An arginine on an exposed helix sets the character of this site on the killer suppression protein HigA from Shewanella, offering a binder both a charged tip and a long, greasy stem. The binder here is an antibody Fv. Structures and shifts in binding are all computed, and no experiment has checked them.

Target sequence: MEISFSSKELRVICEQQCEADRQLGESVARVLRARLTDLFAVERYDDMPLGNVRIAFIDSEECITIDIKDGVVMCLISGHMNTPRTLAKTIDWAKVSRLKLVYIGTNL

Starting antibody: VH: QVQLQESGAEVMKPGASVKISCKATGYNFILHFIEWVKQRPGHGLEWIGEILPLFNSTYYNEKFKGKATFTADTSSNTAYMQLSSLTSEDSAVYYCARGPFYFDYWGQGTTLTVSS VL: DIELTQSPATLSVTPGDSVSLSCRASQSVSNELHWYQQKSHESPRLLIKYATRLHSGIPSRFSGSGSGTDFTLSINSVETEDFGMYFCQQSYSDTLTFGGGTKLEIK

Here is the predicted structure of the unmutated complex.
């Protein structure tokens, strides 16, 4: 899947080891990078091999929540300009190929 | 077919350094961790650490910090491990493997002999 | 570091026997326990991942069970190609560790 970032800070945490290690610790940062490589490799969010991947609602918006380590999670929304939807107006996640990372932390 | 091809056997003197290569074919090299493992004759397996080529990020077993250094060349799909300040305790077979967490493909192993 | 203790150290069997190999962790590793086979002069080969999941291309006579601290690799009706070393490995902690191995040999 393709991954974009809602902020420069989130992008730096994902892409730069020194900053990730400083903010999250080496242990959590290592697992974050493993989750990112799994996301890049899968075609659909539900093909994720690890992370207790689930759909949640945050402020009435659907997001994908993935466990990292030590209570740290990552949250992603659809990264499409026109998000695929079902007839019931919910997100058709089977047609979503782009995600946007919006949160890394312990509190939803 | 996923394959990891390691460099050939090495005979080294104490105090030298050696660089072992691991060439990957048959998969997207940058999207997978490369793990390094040591096996001494009659001993078990020891995990040395890993590199993720995508971000050039490394993670080392504390026992091997200062001994081992990982690099990756994404243009040749090759990972490297350098071992420094060699002693007889470094004589072993060294494997590269594809991770993370479990190791689904392994190189053929590189035998290192450090003799005085 | 999490210590993995494998037992027995050596297991002598006749082809056609069914066997169980034990791996015990010094603290809980949840389901993050993996099994490998290593034949003489060969690289290790992944058999089982996450305690119970058979790796692609591995014969169904291999199975894994357990969680937490106690894990078992089972081979139903051992074949001649199954003789060799068997290792467990955990990925729960930041430092990955291997068990000392069990040698499966012909009686």
């Amino acid at each position: 899947m393709e991954i974009s970032f809602s902020s420069k800070e989130l992008r730096v945490i994902c892409e730069q080891q020194c900053e990730a290690d400083r903010q999250l610790g080496e242990s959590v940062a290592r697992v974050l990078r493993a989750r990112l490589t799994d996301l890049f490799a899968v075609e659909r969010y539900d093909d994720m091999p690890l992370g207790n991947v689930r759909i949640a609602f945050i402020d009435s918006e659907e997001c994908i929540t993935i466990d990292i380590k030590d209570g740290v999670v990552m949250c992603l929304i659809s990264g499409h300009m026109n998000t695929p939807r079902t007839l019931a107006k919910t997100i058709d996640w089977a047609k979503v190929s782009r995600l946007k990372l919006v949160y890394i932390g312990t509190n939803l | 077919q996923v394959q990891l091809q390691e460099s050939g056997a090495e005979v080294m003197k104490p105090g030298a350094s050696v660089k072992i290569s691991c060439k990957a074919t048959g998969y997207n090299f940058i999207l997978h961790f490369i793990e390094w493992v040591k096996q001494r004759p009659g001993h078990g397996l020891e995990w040395i650490g890993e590199i993720l080529p995508l971000f050039n990020s490394t993670y080392y077993n504390e026992k091997f910090k200062g001994k081992a250094t990982f690099t990756a060349d994404t243009s040749s799909n090759t990972a490297y491990m350098q071992l420094s300040s060699l002693t007889s305790e470094d004589s072993a077979v060294y494997y590269c493997a594809r991770g993370p967490f479990y190791f689904d493909y392994w190189g053929q192993g590189t035998t290192l002999t450090v003799s005085s | 570091d999490i210590e993995l203790t494998q037992s027995p150290a050596t297991l002598s069997v006749t082809p056609g026997d069914s066997v169980s190999l034990s791996c015990r962790a010094s603290q809980s590793v949840s389901n993050e326990l993996h099994w490998y086979q290593q034949k003489s002069h060969e690289s290790p080969r992944l058999l089982i991942k996450y305690a119970t999941r058979l790796h692609s291309g591995i014969p169904s006579r291999f199975s894994g069970s357990g969680s937490g601290t106690d894990f078992t690799l089972s081979i139903n009706s051992v074949e001649t190609e199954d003789f060799g070393m068997y290792f467990c490995q955990q990925s729960y902690s930041d430092t990955l560790t291997f068990g000392g191995g069990t040698k499966l040999e012909i009686k």

Numbering runs sequentially along each chain. That arginine is target Arg33, and the starting antibody is our current lead.

Problem: Does a mutant with isoleucine in place of heavy Leu31 and leucine in place of heavy Phe33 gain or lose affinity? Leu31 rests on target Phe40, and Phe33 on target Arg33 and Ala34.

Solution: It is predicted to lose a great deal. No reliable binding pose emerges, so we can only guess that leucine covers the helix less well than a ring.

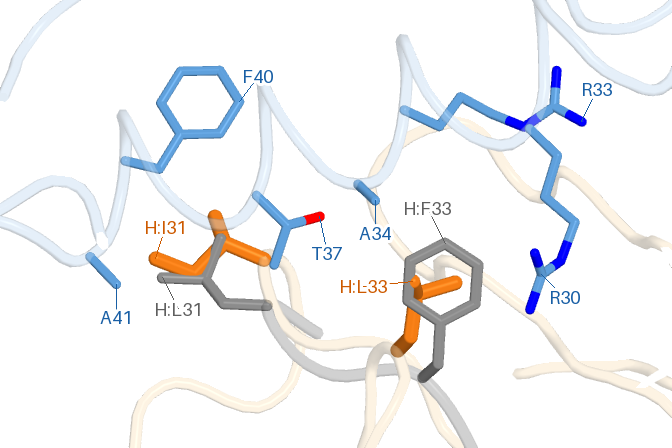
Heavy Ile31 and Leu33 near target Arg33, Ala34 and Phe40, with old side chains gray, new ones orange and the target blue. Each close-up shows one of several predicted models, with close polar atoms joined by dashes; the text goes by what most predictions agree on, which may be fewer bonds.

Problem: Do aspartate in place of heavy Phe101 and glutamate in place of light Tyr92 do anything to binding? Phe101 contacts target Ala34 and Leu50, while Tyr92 grazes target Lys69.

Solution: Yes, they sharply weaken predicted binding, and the model cannot settle on a pose. Putting a charge against nonpolar residues may be costly.

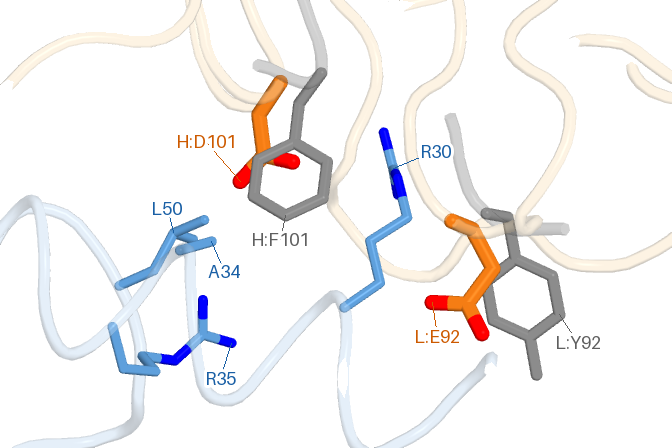
Heavy Asp101 and light Glu92 with target Arg30, Ala34, Arg35 and Leu50.

Problem: Suppose we put phenylalanine in place of heavy Leu31, beside target Phe40, and tryptophan in place of heavy Tyr59, which lies against target Glu26 and Arg30. Is that an upgrade?

Solution: No, a steep predicted downgrade, with no trustworthy pose. Either larger side chain might crowd the interface.

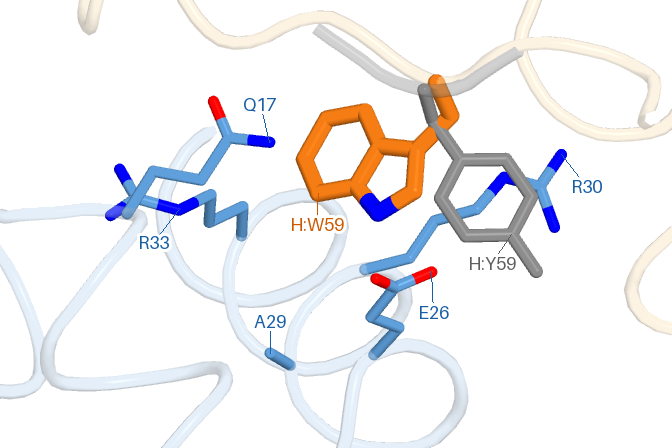
Tryptophan in place of heavy Tyr59, near target Glu26, Arg30 and Arg33.

Problem: Does affinity rise or fall with glutamine in place of heavy Leu31 and leucine in place of light Tyr50? The old residues touch target Phe40 and target Leu50, respectively.

Solution: Predicted affinity rises, and this mutant becomes the current lead. Gln31 still meets Phe40, while light Leu50 reaches target Pro49 as well as target Leu50. Heavy Phe33 picks up target Thr37, heavy Pro100 target Ala34, and light Glu32 target Leu50. The antibody may sit more snugly, though neither substitution can claim sole credit.

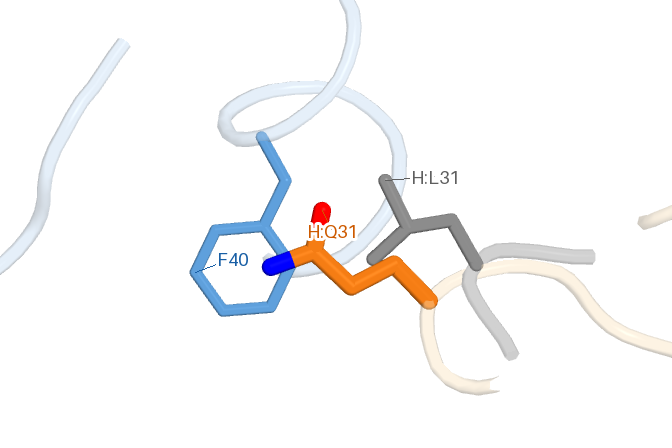
Glutamine in place of heavy Leu31, beside target Phe40.

Problem: Does leucine in place of both heavy Phe33 and heavy Tyr59 affect binding? Phe33 now covers target Arg33, Ala34 and Thr37, and Tyr59 meets target Glu26 and Arg30.

Solution: Yes, predicted binding is far weaker, and the pose is uncertain. Flat rings stack well along arginines, which leucines may be unable to match.

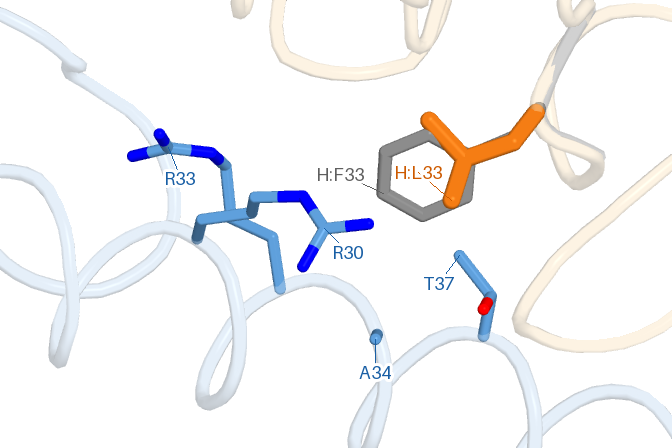
Leucine in place of heavy Phe33, overlaid on the earlier design's pose, with target Arg33, Ala34 and Thr37.

Problem: Would tryptophan in place of heavy Phe55 and proline in place of heavy Tyr59 be an upgrade? Phe55 nestles against target Cys14, Glu15 and Arg33, and Tyr59 against target Glu26 and Arg30.

Solution: No, the prediction is a major downgrade, without a dependable pose. Proline removes a backbone hydrogen-bond donor and could distort the antibody, or tryptophan may be too bulky.

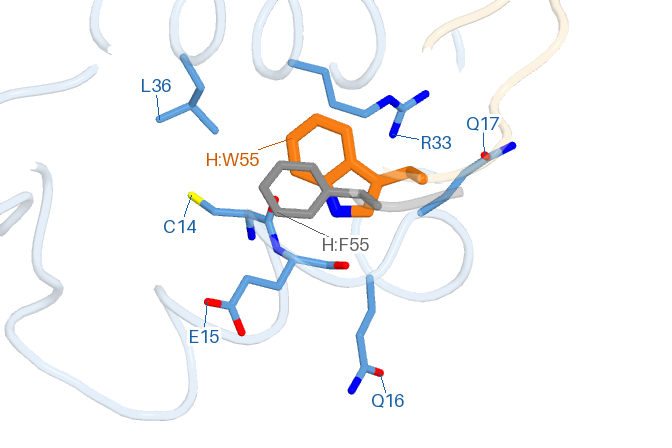
Tryptophan in place of heavy Phe55, near target Cys14, Glu15 and Arg33.

Problem: Is affinity gained or lost with tyrosine in place of heavy Phe101 and glycine in place of heavy Tyr102? Phe101 touches target Ala34 and Leu50, while Tyr102 only brushes target Pro49.

Solution: The model predicts a gain, and this becomes the current lead. Tyr101 hydrogen-bonds to target Arg35 and Asp38 and lies against Asp38, Pro49 and Leu50. Gly102 makes no lasting contact, and heavy Pro100 leaves target Ala34. The added hydroxyl plausibly suits this polar rim, although glycine may also help by freeing the loop.

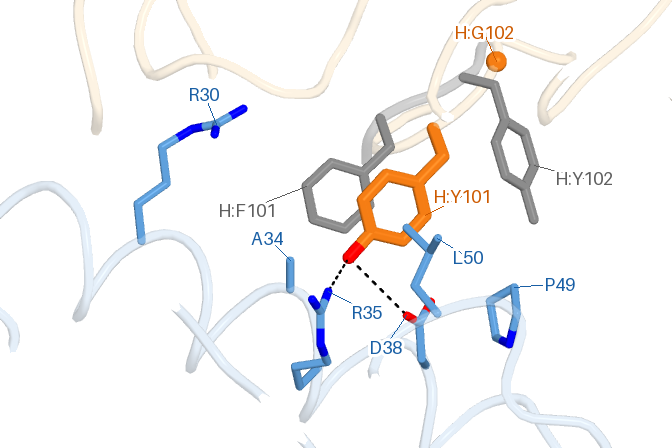
Heavy Tyr101 and Gly102 with target Arg35, Asp38, Pro49 and Leu50.

Problem: Do isoleucine in place of heavy Leu54 and glycine in place of light Glu32 change binding? Leu54 leans on target Phe40, and Glu32 on target Leu50.

Solution: Yes, they weaken it in the model. Ile54 keeps Phe40 and heavy Phe55 adds target Leu36, but Gly32 has no stable contact and light Leu50 loses target Pro49. Thinner coverage of that target loop is the likelier cause.

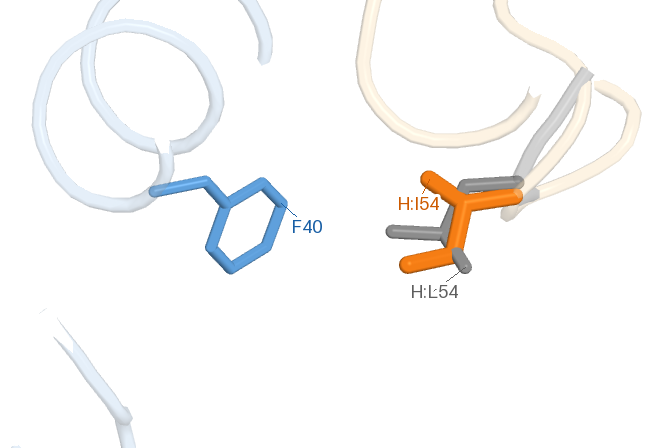
Isoleucine in place of heavy Leu54, beside target Phe40.

Problem: Suppose we try phenylalanine in place of light Arg53 and glutamine in place of light Asp94. Arg53 touches target Pro49, while Asp94 hydrogen-bonds to target Ser27 and forms a salt bridge with target Lys69. Is that an upgrade?

Solution: No, a large predicted downgrade. Phe53 finds no steady partner, and Gln94 shifts its hydrogen bond to target Glu26. Heavy Tyr101 also loses its bond to target Arg35. Giving up the charge pairing with Lys69 probably contributes.

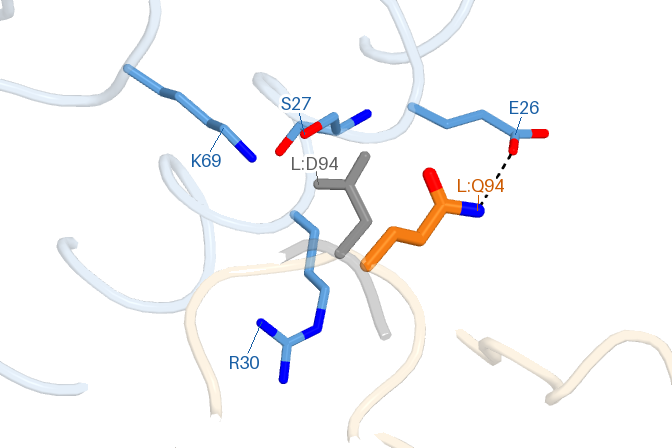
Glutamine in place of light Asp94, with target Glu26, Ser27 and Lys69.

Problem: Does a mutant with serine in place of heavy Leu52 and methionine in place of heavy Phe55 gain or lose affinity? Leu52 sits on target Arg33 and Thr37, and Phe55 on target Cys14, Glu15 and Arg33.

Solution: It loses heavily in the prediction. Ser52 scarcely reaches Thr37, and Met55 contacts Arg33 and target Leu36 but lets go of Cys14 and Glu15. Both substitutions probably loosen the nonpolar wrapping around Arg33.

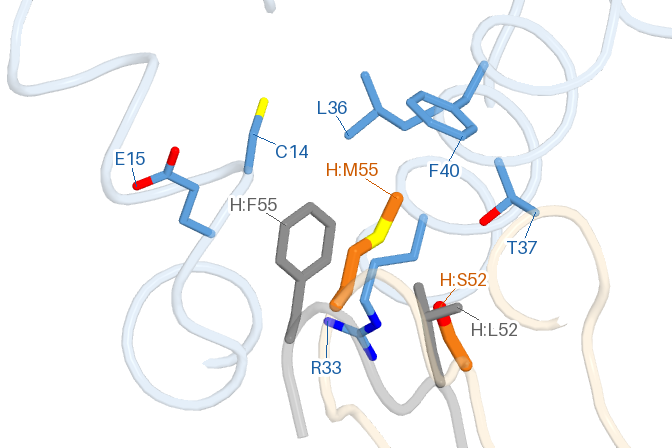
Heavy Ser52 and Met55 with target Cys14, Arg33, Leu36 and Thr37.

Problem: Do isoleucine in place of heavy Asn56 and aspartate in place of light Glu32 matter for binding? Asn56 skims target Gln17, and Glu32 rests on target Leu50.

Solution: Yes, computed binding weakens greatly. Ile56 remains marginal, and the shorter Asp32 hardly reaches Leu50. Reach may matter here, as the glycine mutant hinted, but these contacts do not explain so large a drop.

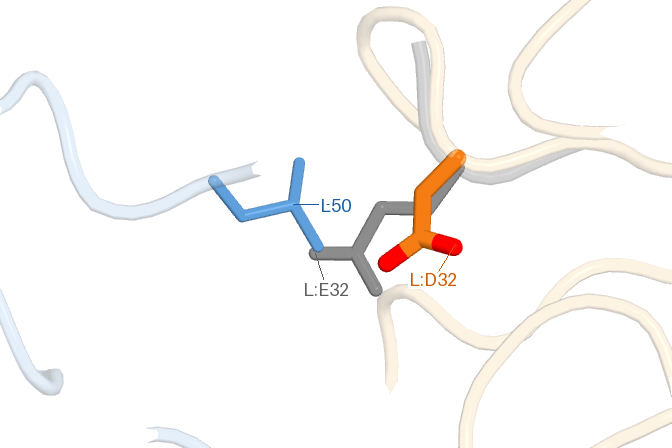
Aspartate in place of light Glu32, beside target Leu50.

Problem: Would isoleucine in place of heavy Leu54, now with threonine in place of light Leu96, be an upgrade? Leu54 contacts target Phe40, and Leu96 just grazes target Arg30.

Solution: Yes, a predicted upgrade, and it becomes the current lead. Both positions touch much what they did before. However, heavy Phe55 gains target Leu36, and heavy Pro100 and Tyr101 gain target Ala34, while heavy Lys65 loses a salt bridge to target Glu26. The benefit may be an indirect improvement in fit. Ile54 has now appeared in both a loss and a gain, so its own effect is unresolved.

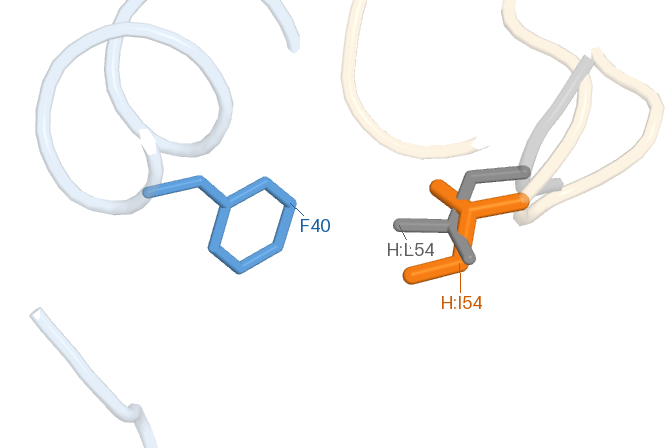
Heavy Ile54, replacing leucine, next to target Phe40.

Problem: Does affinity rise or fall with glutamine in place of heavy Ser57 and glutamate in place of heavy Tyr59? Ser57 touches target Gln17 and hydrogen-bonds to target Arg33, while Tyr59 lies on target Glu26 and Arg30.

Solution: Predicted affinity falls a long way. Gln57 keeps the serine's contacts, and Glu59 gains a hydrogen bond to Gln17 and a salt bridge with Arg33. Those bonds apparently fail to repay the lost ring against Glu26 and Arg30, though the longer glutamine may share the blame.

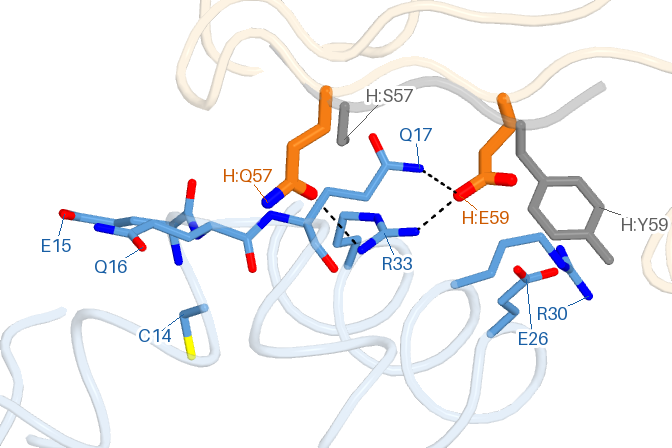
Heavy Gln57 and Glu59 with target Gln17, Glu26, Arg30 and Arg33.

Problem: Do glutamine in place of heavy Glu50 and serine in place of heavy Leu52 do anything to binding? Glu50 forms a salt bridge with target Arg30, and Leu52 covers target Arg33 and Thr37.

Solution: Yes, they are expected to weaken it severely. Gln50 only brushes Arg30, and Ser52 only brushes Thr37. Light Asp94 now pairs with Arg30, but seemingly cannot make up for the missing charge and bulk.

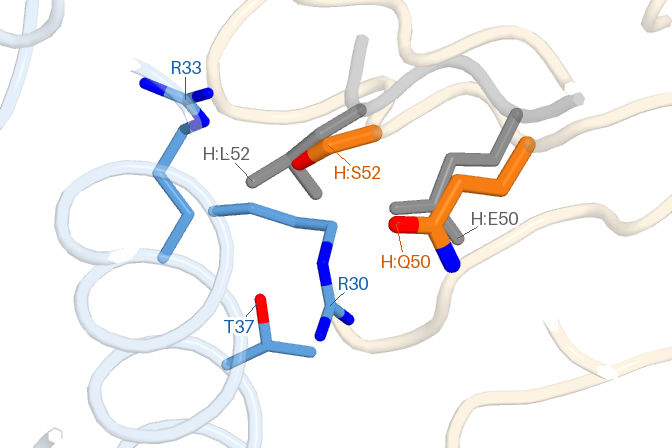
Heavy Gln50 and Ser52 with target Arg30, Arg33 and Thr37.

Problem: Suppose isoleucine goes in place of heavy Pro100, on target Ala34, and tryptophan in place of light Asp94, which engages target Ser27 and Lys69. Is that an upgrade?

Solution: No, a big downgrade in the model. Ile100 keeps Ala34, but heavy Phe33 and Tyr101 lose it. Trp94 lies against Ser27 and target Arg30 without the old hydrogen bond or salt bridge, again suggesting that an acid suits this position.

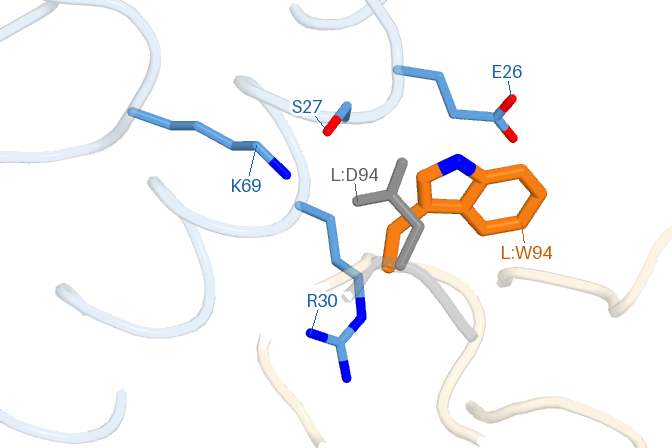
Tryptophan in place of light Asp94, with target Ser27, Arg30 and Lys69.

Problem: Is affinity gained or lost with glutamate in place of heavy Ser57 and aspartate in place of heavy Thr58? Ser57 hydrogen-bonds to target Arg33, and Thr58 makes a backbone hydrogen bond with target Gln17.

Solution: The predicted loss is large, and no convincing pose forms. Adjacent acids might repel each other or nearby target glutamates, despite the arginine on offer.

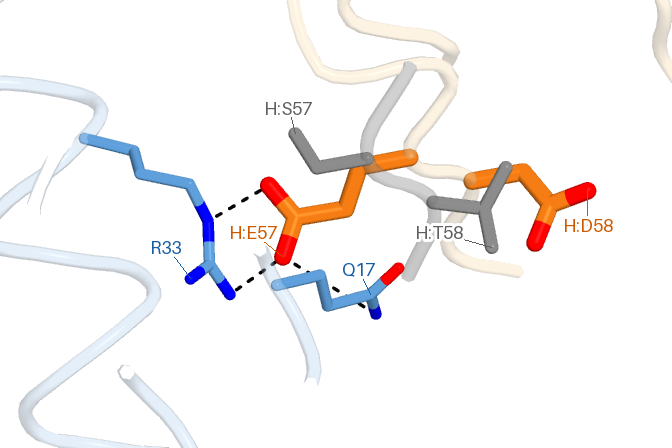
Heavy Glu57 and Asp58 with target Gln17 and Arg33.

Problem: Do phenylalanine in place of heavy Tyr101 and tyrosine in place of light Leu50, both starting residues, alter binding? Tyr101 spans target Ala34 and Leu50 and hydrogen-bonds to target Arg35 and Asp38. Light Leu50 touches target Pro49 and Leu50.

Solution: Yes, modelled binding is much weaker. Light Tyr50 keeps the same partners, but Phe101 loses the tyrosine's and merely grazes target Arg30. This suggests that the hydroxyl anchors the ring.

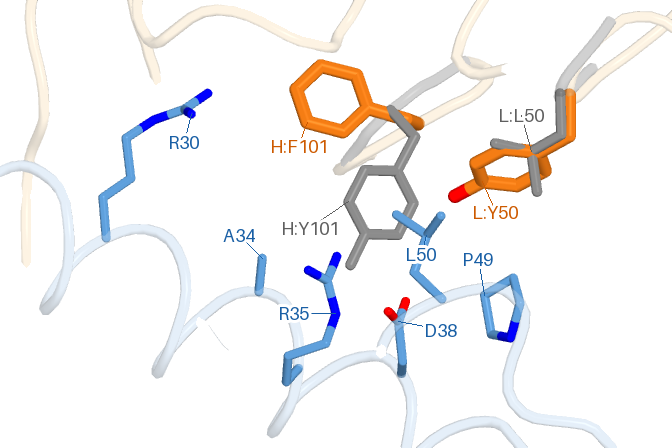
Heavy Phe101 and light Tyr50 with target Arg35, Asp38, Pro49 and Leu50.

Problem: Would serine in place of heavy Leu52 and tryptophan in place of heavy Tyr101 be an upgrade? Leu52 contacts target Arg33 and Thr37, while Tyr101 bonds to target Arg35 and Asp38.

Solution: No, a pronounced predicted downgrade. Trp101 bonds to Asp38 and covers target Ala34, Pro49 and Leu50, but misses Arg35. Ser52 again leaves Arg33. Every mutant carrying that serine fares badly, so tryptophan may not be the culprit.

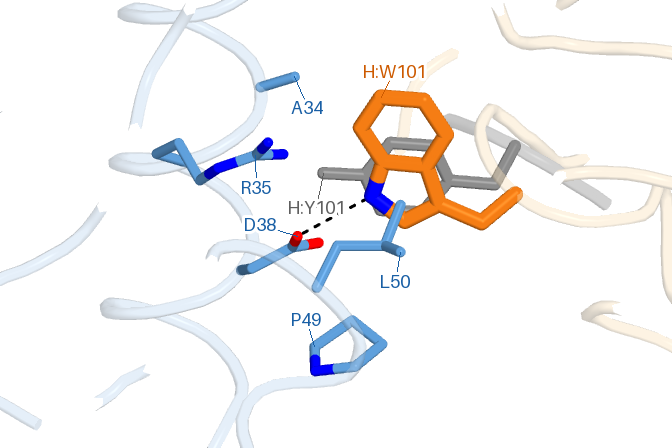
Tryptophan in place of heavy Tyr101, with target Ala34, Arg35, Asp38 and Leu50.

The best design overall carries heavy Gln31, Ile54, Tyr101 and Gly102 with light Leu50 and Thr96. It is predicted to bind far better than the starting antibody, through a confidently modelled interface.

Final antibody: VH: QVQLQESGAEVMKPGASVKISCKATGYNFIQHFIEWVKQRPGHGLEWIGEILPIFNSTYYNEKFKGKATFTADTSSNTAYMQLSSLTSEDSAVYYCARGPYGFDYWGQGTTLTVSS VL: DIELTQSPATLSVTPGDSVSLSCRASQSVSNELHWYQQKSHESPRLLIKLATRLHSGIPSRFSGSGSGTDFTLSINSVETEDFGMYFCQQSYSDTTTFGGGTKLEIK

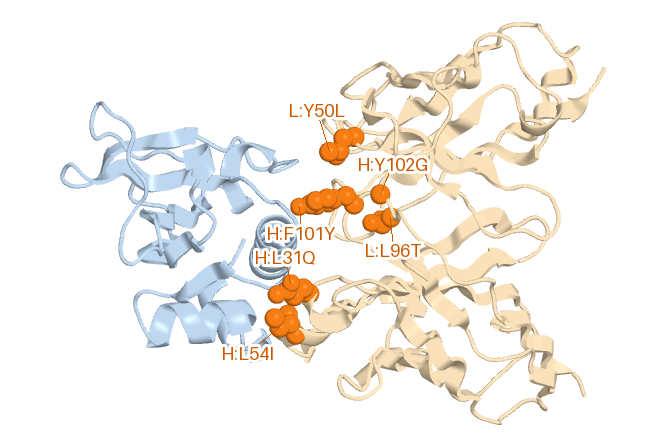
The final complex, with the target pale blue, the antibody pale orange and side chains that differ from the start as orange spheres.

So what does HigA want? Since substitutions came in pairs, preferences at single positions remain inferences. The predictions favor enclosing target Arg33 with heavy Phe33, Leu52 and Phe55, plus a hydrogen bond from the small heavy Ser57. Target Arg30 suits an acid at heavy 50 and a ring at heavy 59, while target Ser27 and Lys69 suit an acid at light 94.

At heavy 101, the predictions favor tyrosine, whose ring covers nonpolar surface while it bonds to target Arg35 and Asp38. Target Pro49 and Leu50 pair well with light Leu50 and the long side chain of light Glu32, and target Phe40 accepts heavy Gln31 and Ile54. They argue against shrinking the side chains around Arg33, removing the paired acids, or trading an aromatic contact for a tempting new charge.